The target is a DUF930 domain-containing protein from Hyphomicrobiales.

Target sequence: MIRPTEMLSGKTLADPRSRQARADLATFASDERMVQLCNLEAMDQIRRWRADFQPERVVPYATAEERVRGTTIAADGAAFRSRKNWYNLKFKCQLAQDGESVIGFEFLVGDPVAREKWDELGLPAVH

Starting minibinder sequence: MTEKEKRTAAAENFVKIMVRMGYGPKIIKKQALKEMKEKFPDSFEENLKLIKKLTEEFLKKNQ

In silico complex, binder last:
Amino acid sequence: MIRPTEMLSGKTLADPRSRQARADLATFASDERMVQLCNLEAMDQIRRWRADFQPERVVPYATAEERVRGTTIAADGAAFRSRKNWYNLKFKCQLAQDGESVIGFEFLVGDPVAREKWDELGLPAVH
Amino acid sequence: MTEKEKRTAAAENFVKIMVRMGYGPKIIKKQALKEMKEKFPDSFEENLKLIKKLTEEFLKKNQ
């Protein structure tokens, strides 16, 4: 597990280019908003970790359900989309008590998801 | 607004956002059901019917 010390999603979300994302998140129930914040952090951390990844989407439960406990989300069977492939992803995400910001994050990028499994897992082949 | 109208508006909003974000029908239905369960916990059957209908409609519209 990679354990960054700097959280990135707050700056990304504050960017004027994220105005639609902020508006969208404001309409979500608490648990789904927290999941989406963790997905955003995952994408930012993966991009910083290896620039040849360009993550565009995270599914927190591709091969196993994510677990939400208070403001901690564990996603052992996540996947992310990058450069027309899906990759296995494991992450643990800690949010602040109000659920509005990520304060801790750790992740592991796994192997590509075999293309024949994409449909079964609900992972779209096209954007 | 009636309770039915509130459920419909919430489901429409969530499904529309998920389609815009590029998710497929399986993921949209699963996430939308979780969202609706949190907002409207006493209407599972109505939530399920609504989510199935709206997911199909919004994905078709965005082809």
């Amino acid at each position: 597990m990679i354990r960054p010390t700097e959280m990135l999603s707050g700056k990304t979300l504050a960017d004027p280019r994220s105005r639609q994302a902020r508006a969208d998140l404001a309409t979500f129930a608490s648990d789904e908003r927290m999941v989406q914040l963790c997905n955003l952090e995952a994408m930012d951390q993966i991009r910083r970790w290896r620039a040849d990844f360009q993550p565009e989407r995270v599914v927190p439960y591709a091969t196993a359900e994510e677990r939400v406990r208070g403001t901690t989300i564990a996603a052992d069977g996540a996947a992310f989309r990058s450069r027309k492939n899906w990759y296995n992803l494991k992450f643990k995400c800690q949010l602040a008590q109000d659920g509005e910001s990520v304060i801790g994050f750790e992740f592991l990028v796994g192997d590509p998801v075999a293309r024949e499994k994409w449909d079964e897992l609900g992972l779209p082949a096209v954007h | 607004m009636t309770e039915k109208e509130k459920r419909t508006a919430a489901a429409e909003n969530f499904v529309k956002i998920m389609v815009r974000m590029g998710y497929g029908p399986k993921i949209i239905k699963k996430q939308a059901l979780k969202e609706m369960k949190e907002k409207f916990p006493d209407s599972f059957e109505e939530n399920l019917k609504l989510i199935k209908k709206l997911t199909e409609e919004f994905l078709k519209k965005n082809q």

Every structure here, and every gain or loss in binding, is computed rather than measured.

## Mutant 1: positions 31 and 38

Were the binder to take on arginine in place of Gln31 and glutamine in place of Glu38, its predicted binding would improve. On the binder's second helix, Arg31 turns a hydrogen bond with target Glu32 into salt bridges with both Glu32 and Glu66. Gln38 removes a negative charge beside target Asp31 while still hydrogen bonding to target Ser30. Either mutation could suit this acidic surface, and both enter the template, the best design so far.

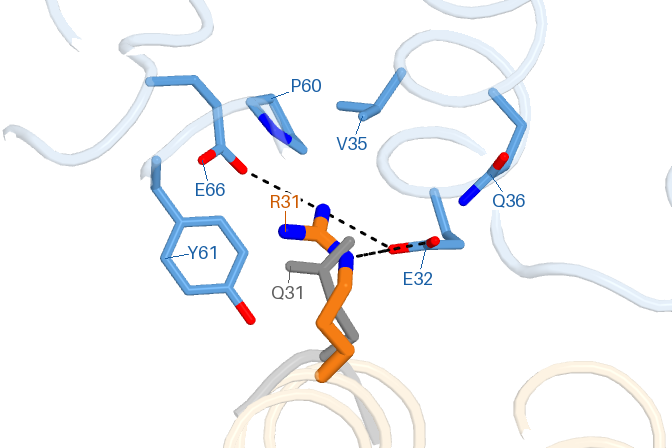
Arginine (orange) in place of Gln31 (gray), with target residues in blue, including Glu32, Tyr61 and Glu66. These views use one predicted model apiece and draw its polar contacts as dashes; some don't hold up in repeat predictions, and the text doesn't count them.

## Mutant 2: position 14

Given tryptophan in place of Phe14, the mutant is expected to bind far more weakly than the template. Phe14, on the first helix, rests against target Phe28 and Glu32. The larger ring may not fit there, though no reliable complex emerges to show this.

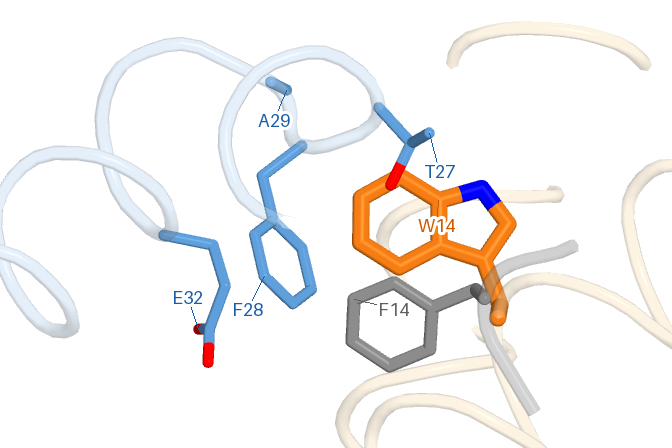
Tryptophan in place of Phe14, near target Phe28 and Glu32.

## Mutant 3: positions 14, 21, 27 and 39

With isoleucine in place of Phe14, tryptophan in place of Met21, leucine in place of Ile27 and methionine in place of Lys39, predicted affinity is lower. Trp21 gains packing against target Phe28, Glu32 and Gln36. However, Ile14 loses target Glu32, Leu27 keeps only target Tyr61, and Met39 gives up a hydrogen bond to the backbone of target Thr27. No single mutation can be blamed.

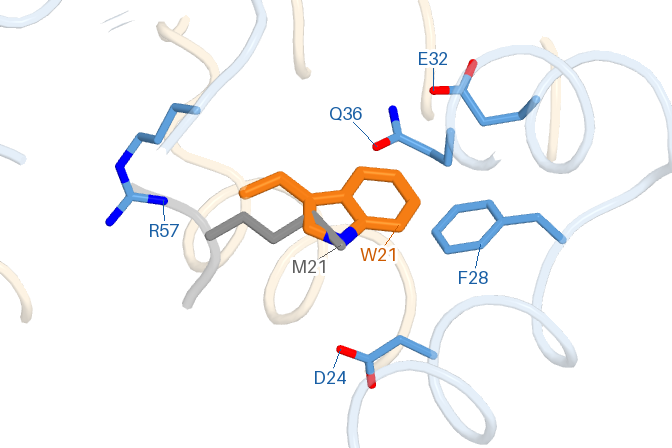
Tryptophan in place of Met21, near target Phe28, Glu32 and Gln36.

## Mutant 4: position 31

Were tyrosine put in place of Arg31, modelled binding would weaken. The ring lies against target Glu32, Pro60 and Tyr61 but cannot form arginine's salt bridges, which suggests that charge is worth more here than added packing.

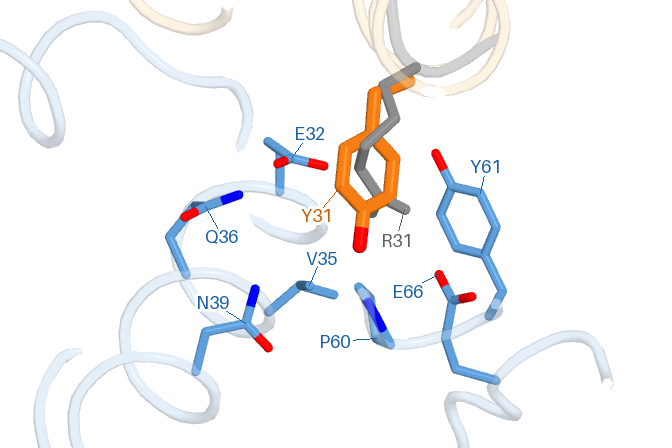
Tyrosine in place of Arg31, near target Glu32, Pro60, Tyr61 and Glu66.

## Mutant 5: positions 23, 27, 35 and 38

Given isoleucine in place of Tyr23, glutamate in place of Ile27, isoleucine in place of Glu35 and asparagine in place of Gln38, binding is expected to fall far short of the template's. The first two original residues contact the target around Val59, and the other two around Ala29. Disturbing both patches may be too much, but the mutant's placement is too uncertain to tell.

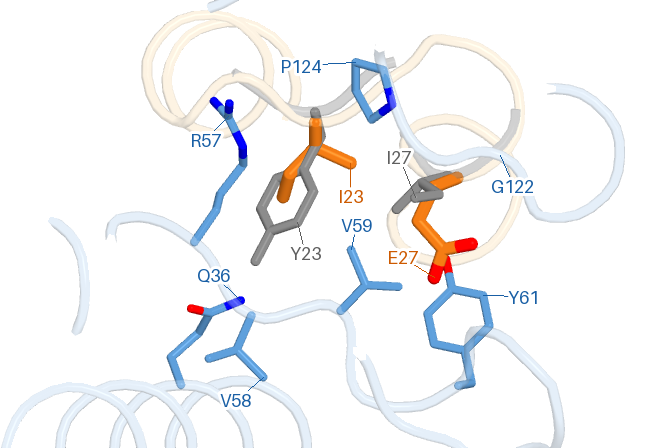
Isoleucine in place of Tyr23 and glutamate in place of Ile27, overlaid on the template's pose near target Val59 and Tyr61.

## Mutant 6: position 22

With tryptophan in place of Gly22, computed affinity is much lower, and no dependable binding arrangement is found. This loop glycine only grazes target Arg57 and Pro124, so its value may lie in its small size or backbone flexibility.

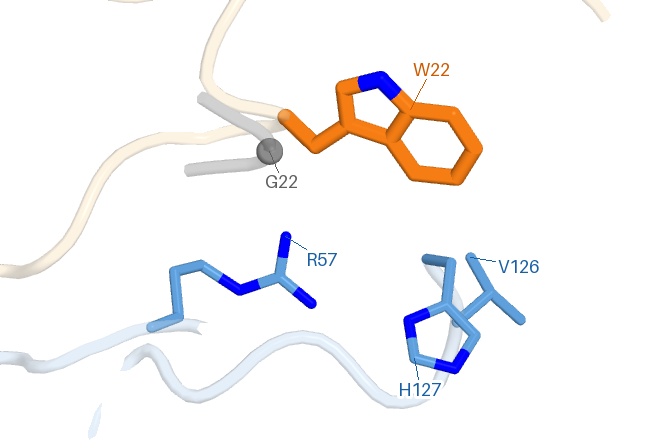
Tryptophan in place of Gly22, overlaid on the template's pose near target Arg57, Val126 and His127.

## Mutant 7: position 14

Were the binder to carry valine in place of Phe14, the predicted loss of binding would be large. The mutant cannot be placed reliably on the target. Short, branched valine probably fails to fill the space that phenylalanine occupies against target Phe28 and Glu32.

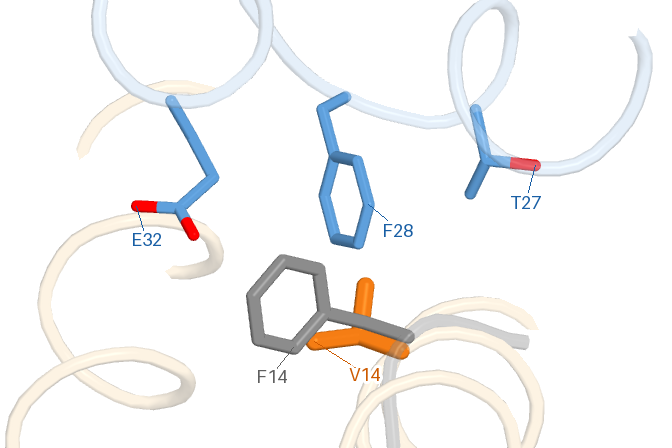
Valine in place of Phe14, near target Phe28 and Glu32.

## Mutant 8: position 27

Given asparagine in place of Ile27, the mutant is expected to surpass the template in binding. This second-helix position keeps its contact with target Tyr61 but loses Val59 and Gly122. Elsewhere, binder Met21 meets target Gln36, and binder Gln38 hydrogen bonds to the backbone of target Asp31. The local losses do not explain the gain, which may reflect a shift in how the binder sits. Asn27 joins the template.

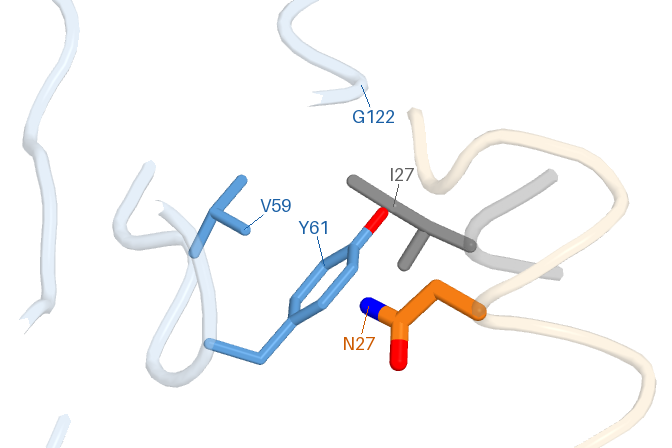
Asparagine in place of Ile27, near target Val59, Tyr61 and Gly122.

## Mutant 9: positions 21, 27, 38 and 49

With leucine in place of Met21, threonine in place of Asn27, asparagine in place of Gln38 and glutamate in place of Lys49, predicted affinity drops. Thr27 still meets target Tyr61, and position 49 stays out of the interface. Leu21 loses target Gln36, while the shorter Asn38 loses hydrogen bonds to target Ser30 and Asp31. Either loss could contribute.

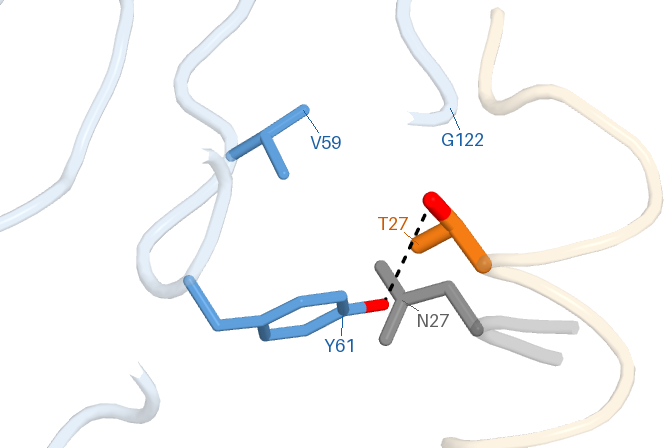
Threonine in place of Asn27, near target Val59, Tyr61 and Gly122.

## Mutant 10: position 20

Were tyrosine to stand in place of Arg20, computed binding would decline. From the first helix, arginine leans on target Gln20 and forms a salt bridge with target Asp24. Neutral tyrosine keeps neither contact, so the charge pair probably matters.

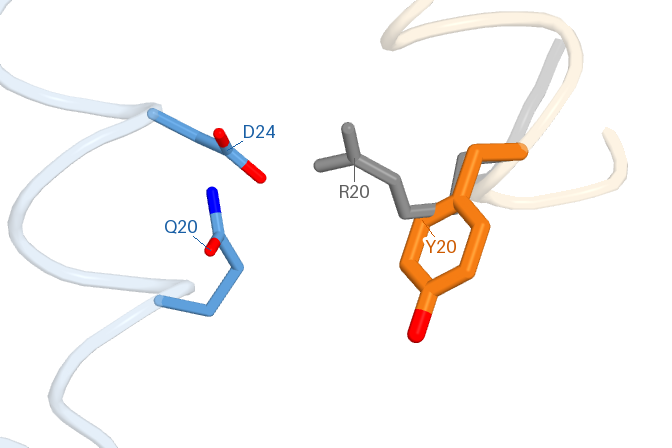
Tyrosine in place of Arg20, near target Gln20 and Asp24.

## Mutant 11: positions 38 and 39

Given glycine in place of Gln38 and glutamine in place of Lys39, binding is expected to be much weaker. The original pair hydrogen bonds to target Thr27, Ser30 and Asp31 and covers Ala29. Afterward, only a glancing contact with target Thr27 remains. Glycine may also destabilize the binder's second helix.

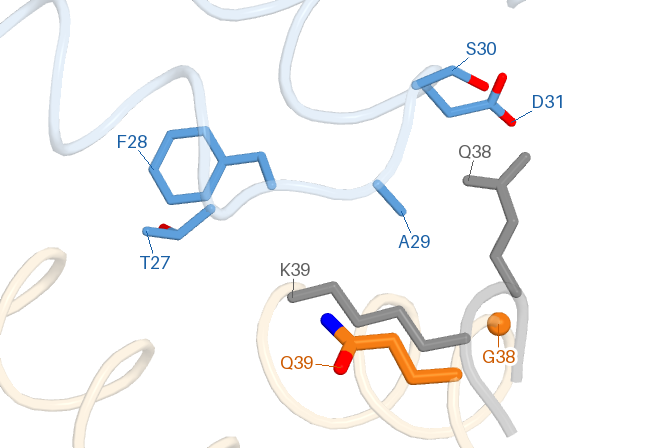
Glycine in place of Gln38 and glutamine in place of Lys39, beside target Thr27 through Asp31.

## Mutant 12: position 14

With leucine in place of Phe14, modelled affinity is lower. Leucine touches target Thr27 and Phe28 but misses Glu32, and binder Gln38 loses its hydrogen bonds to target Ser30 and Asp31. Hydrophobicity alone seems not to replace the shape of the phenyl ring.

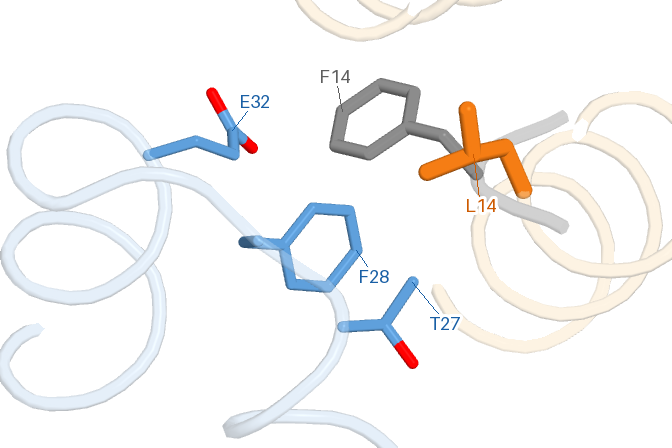
Leucine in place of Phe14, near target Thr27, Phe28 and Glu32.

## Mutant 13: position 50

Were the binder to take on glutamate in place of Leu50, predicted binding would strengthen. Neither side chain at this third-helix position makes lasting contact with the target. Binder Met18 gains contact with target Glu32 and binder Lys39 loses target Ala29, but these shifts offer no clear explanation. Glu50 enters the template.

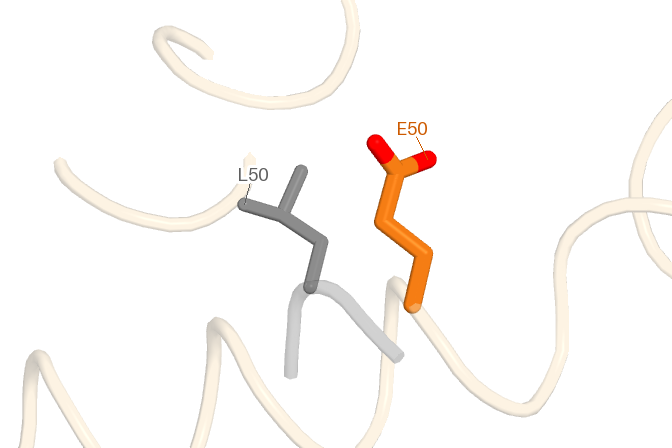
Glutamate in place of Leu50, with no target residue close enough to draw.

## Mutant 14: positions 10, 23, 29 and 49

Given asparagine in place of Ala10, methionine in place of Tyr23, arginine in place of Lys29 and glutamate in place of Lys49, the mutant is expected to bind better than the template. Of the four, only loop position 23 steadily touches the target. In the template, tyrosine hydrogen bonds to target Gln36 and Asn39 and lies against Pro60 and Tyr61, whereas flexible methionine settles on the target's hydrophobic Val59. Binder Lys34 also gains a salt bridge with target Glu66. The credit cannot be divided, and all four mutations are kept.

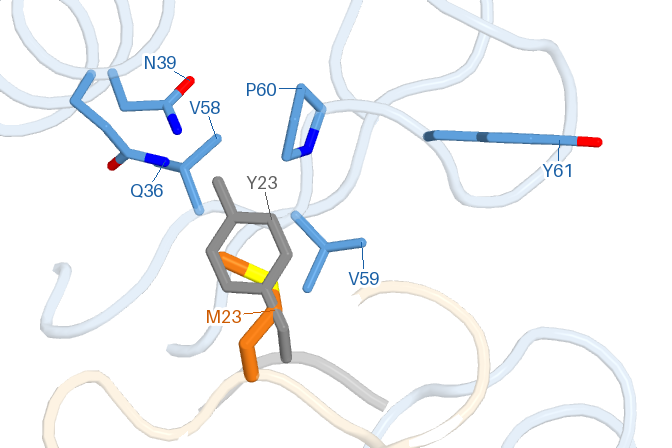
Methionine in place of Tyr23, near target Gln36, Val59 and Tyr61.

## Mutant 15: positions 14, 21, 22 and 23

With glutamine in place of Phe14, glutamate in place of Met21, glutamine in place of Gly22 and leucine in place of Met23, predicted affinity is far lower. No trustworthy complex results. Making packing residues polar and removing the loop glycine are both plausible causes.

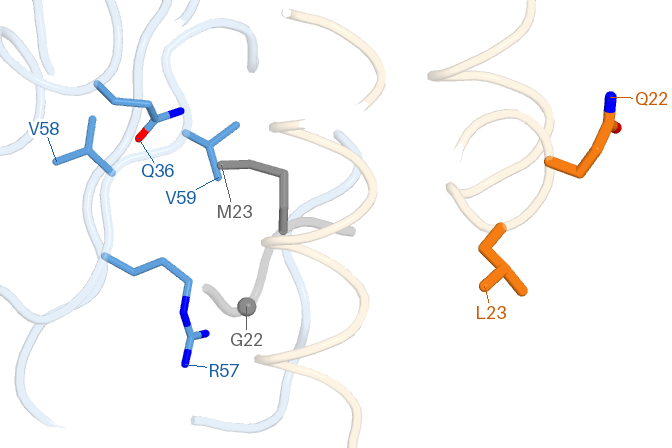
Leucine in place of Met23 and glutamine in place of Gly22, overlaid on the template's pose near target Arg57 and Val59.

## Mutant 16: positions 13, 20, 23 and 31

Were the binder to carry serine in place of Asn13, alanine in place of Arg20, phenylalanine in place of Met23 and glutamine in place of Arg31, computed binding would fall sharply. The new contacts are uncertain, but the mutations remove the asparagine that hydrogen bonds to target Thr27 and the arginines that pair with target Asp24, Glu32 and Glu66.

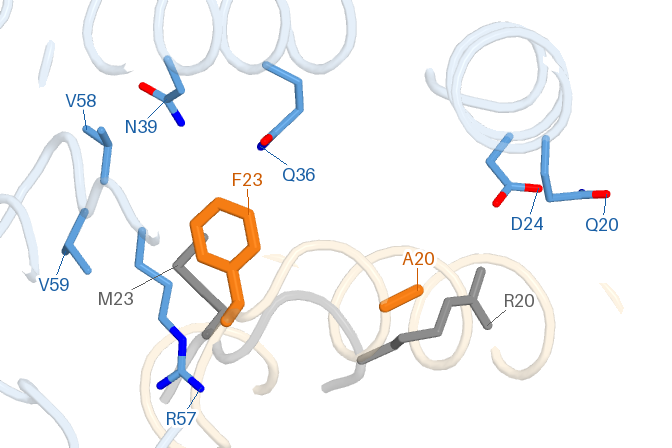
Phenylalanine in place of Met23 and alanine in place of Arg20, near target Gln20, Asp24 and Val59.

## Mutant 17: positions 14, 24, 26 and 27

Given tyrosine in place of Phe14, isoleucine in place of Gly24, alanine in place of Lys26 and glutamate in place of Asn27, binding is expected to fall far below the template's. Tyr14 adds a hydrogen bond to target Glu32, and Ile24 packs against target Gly122 and Pro124. However, positions 26 and 27 lose hydrogen bonds to the target backbone at Glu120 and Tyr61, and binder Glu35 ends up near the like-charged target Glu32. These costs may outweigh the added contacts.

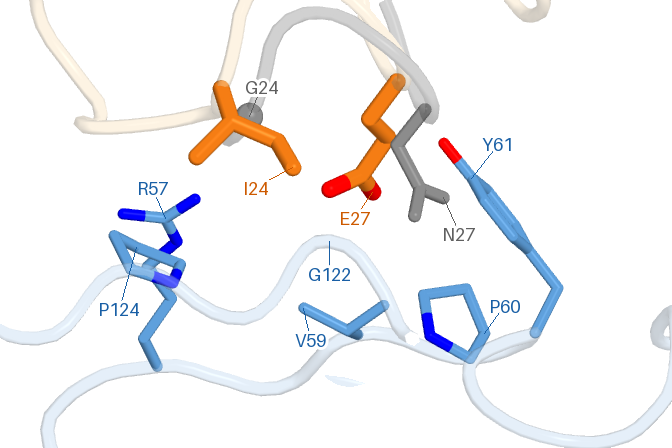
Isoleucine in place of Gly24 and glutamate in place of Asn27, near target Tyr61, Gly122 and Pro124.

## The resulting design

The best design is mutant 14, which is predicted to bind far better than the starting minibinder. It carries Asn10, Met23, Asn27, Arg29, Arg31, Gln38, Glu49 and Glu50.

Final sequence: MTEKEKRTANAENFVKIMVRMGMGPKNIRKRALKEMKQKFPDSFEENLEEIKKLTEEFLKKNQ

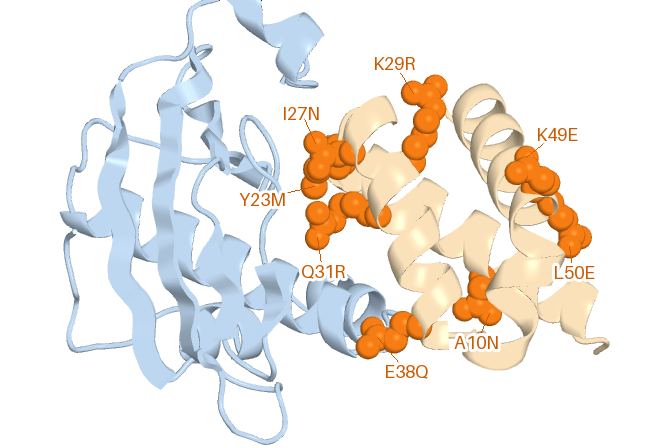
The final complex, with the target pale blue, the binder pale orange and the side chains that differ from the start as orange spheres.

## What this target wants

The predictions favor a hydrophobic cluster of binder Phe14, Ile17 and Met18 around target Phe28, with phenylalanine outperforming every single replacement tried at position 14. Nearby, the favored design has Met21 on target Gln36, a glycine at 22 and Met23 on target Val59.

Around this cluster, they favor positive side chains facing the target's acids: Arg20 for target Asp24, Arg31 for Glu32 and Glu66, and Lys34 for Glu65 and Glu66. Polar binder residues supply hydrogen bonds, with Asn13, Glu35, Gln38 and Lys39 along target Thr27 through Asp31, Asn27 and Lys30 at target Tyr61, and Lys26 at target Glu120.

The predictions argue against resizing Phe14, putting bulk at Gly22 or giving up either interface arginine. Less certainly, since those mutations come in groups, they also disfavor shortening Gln38 or placing an acid at binder position 27.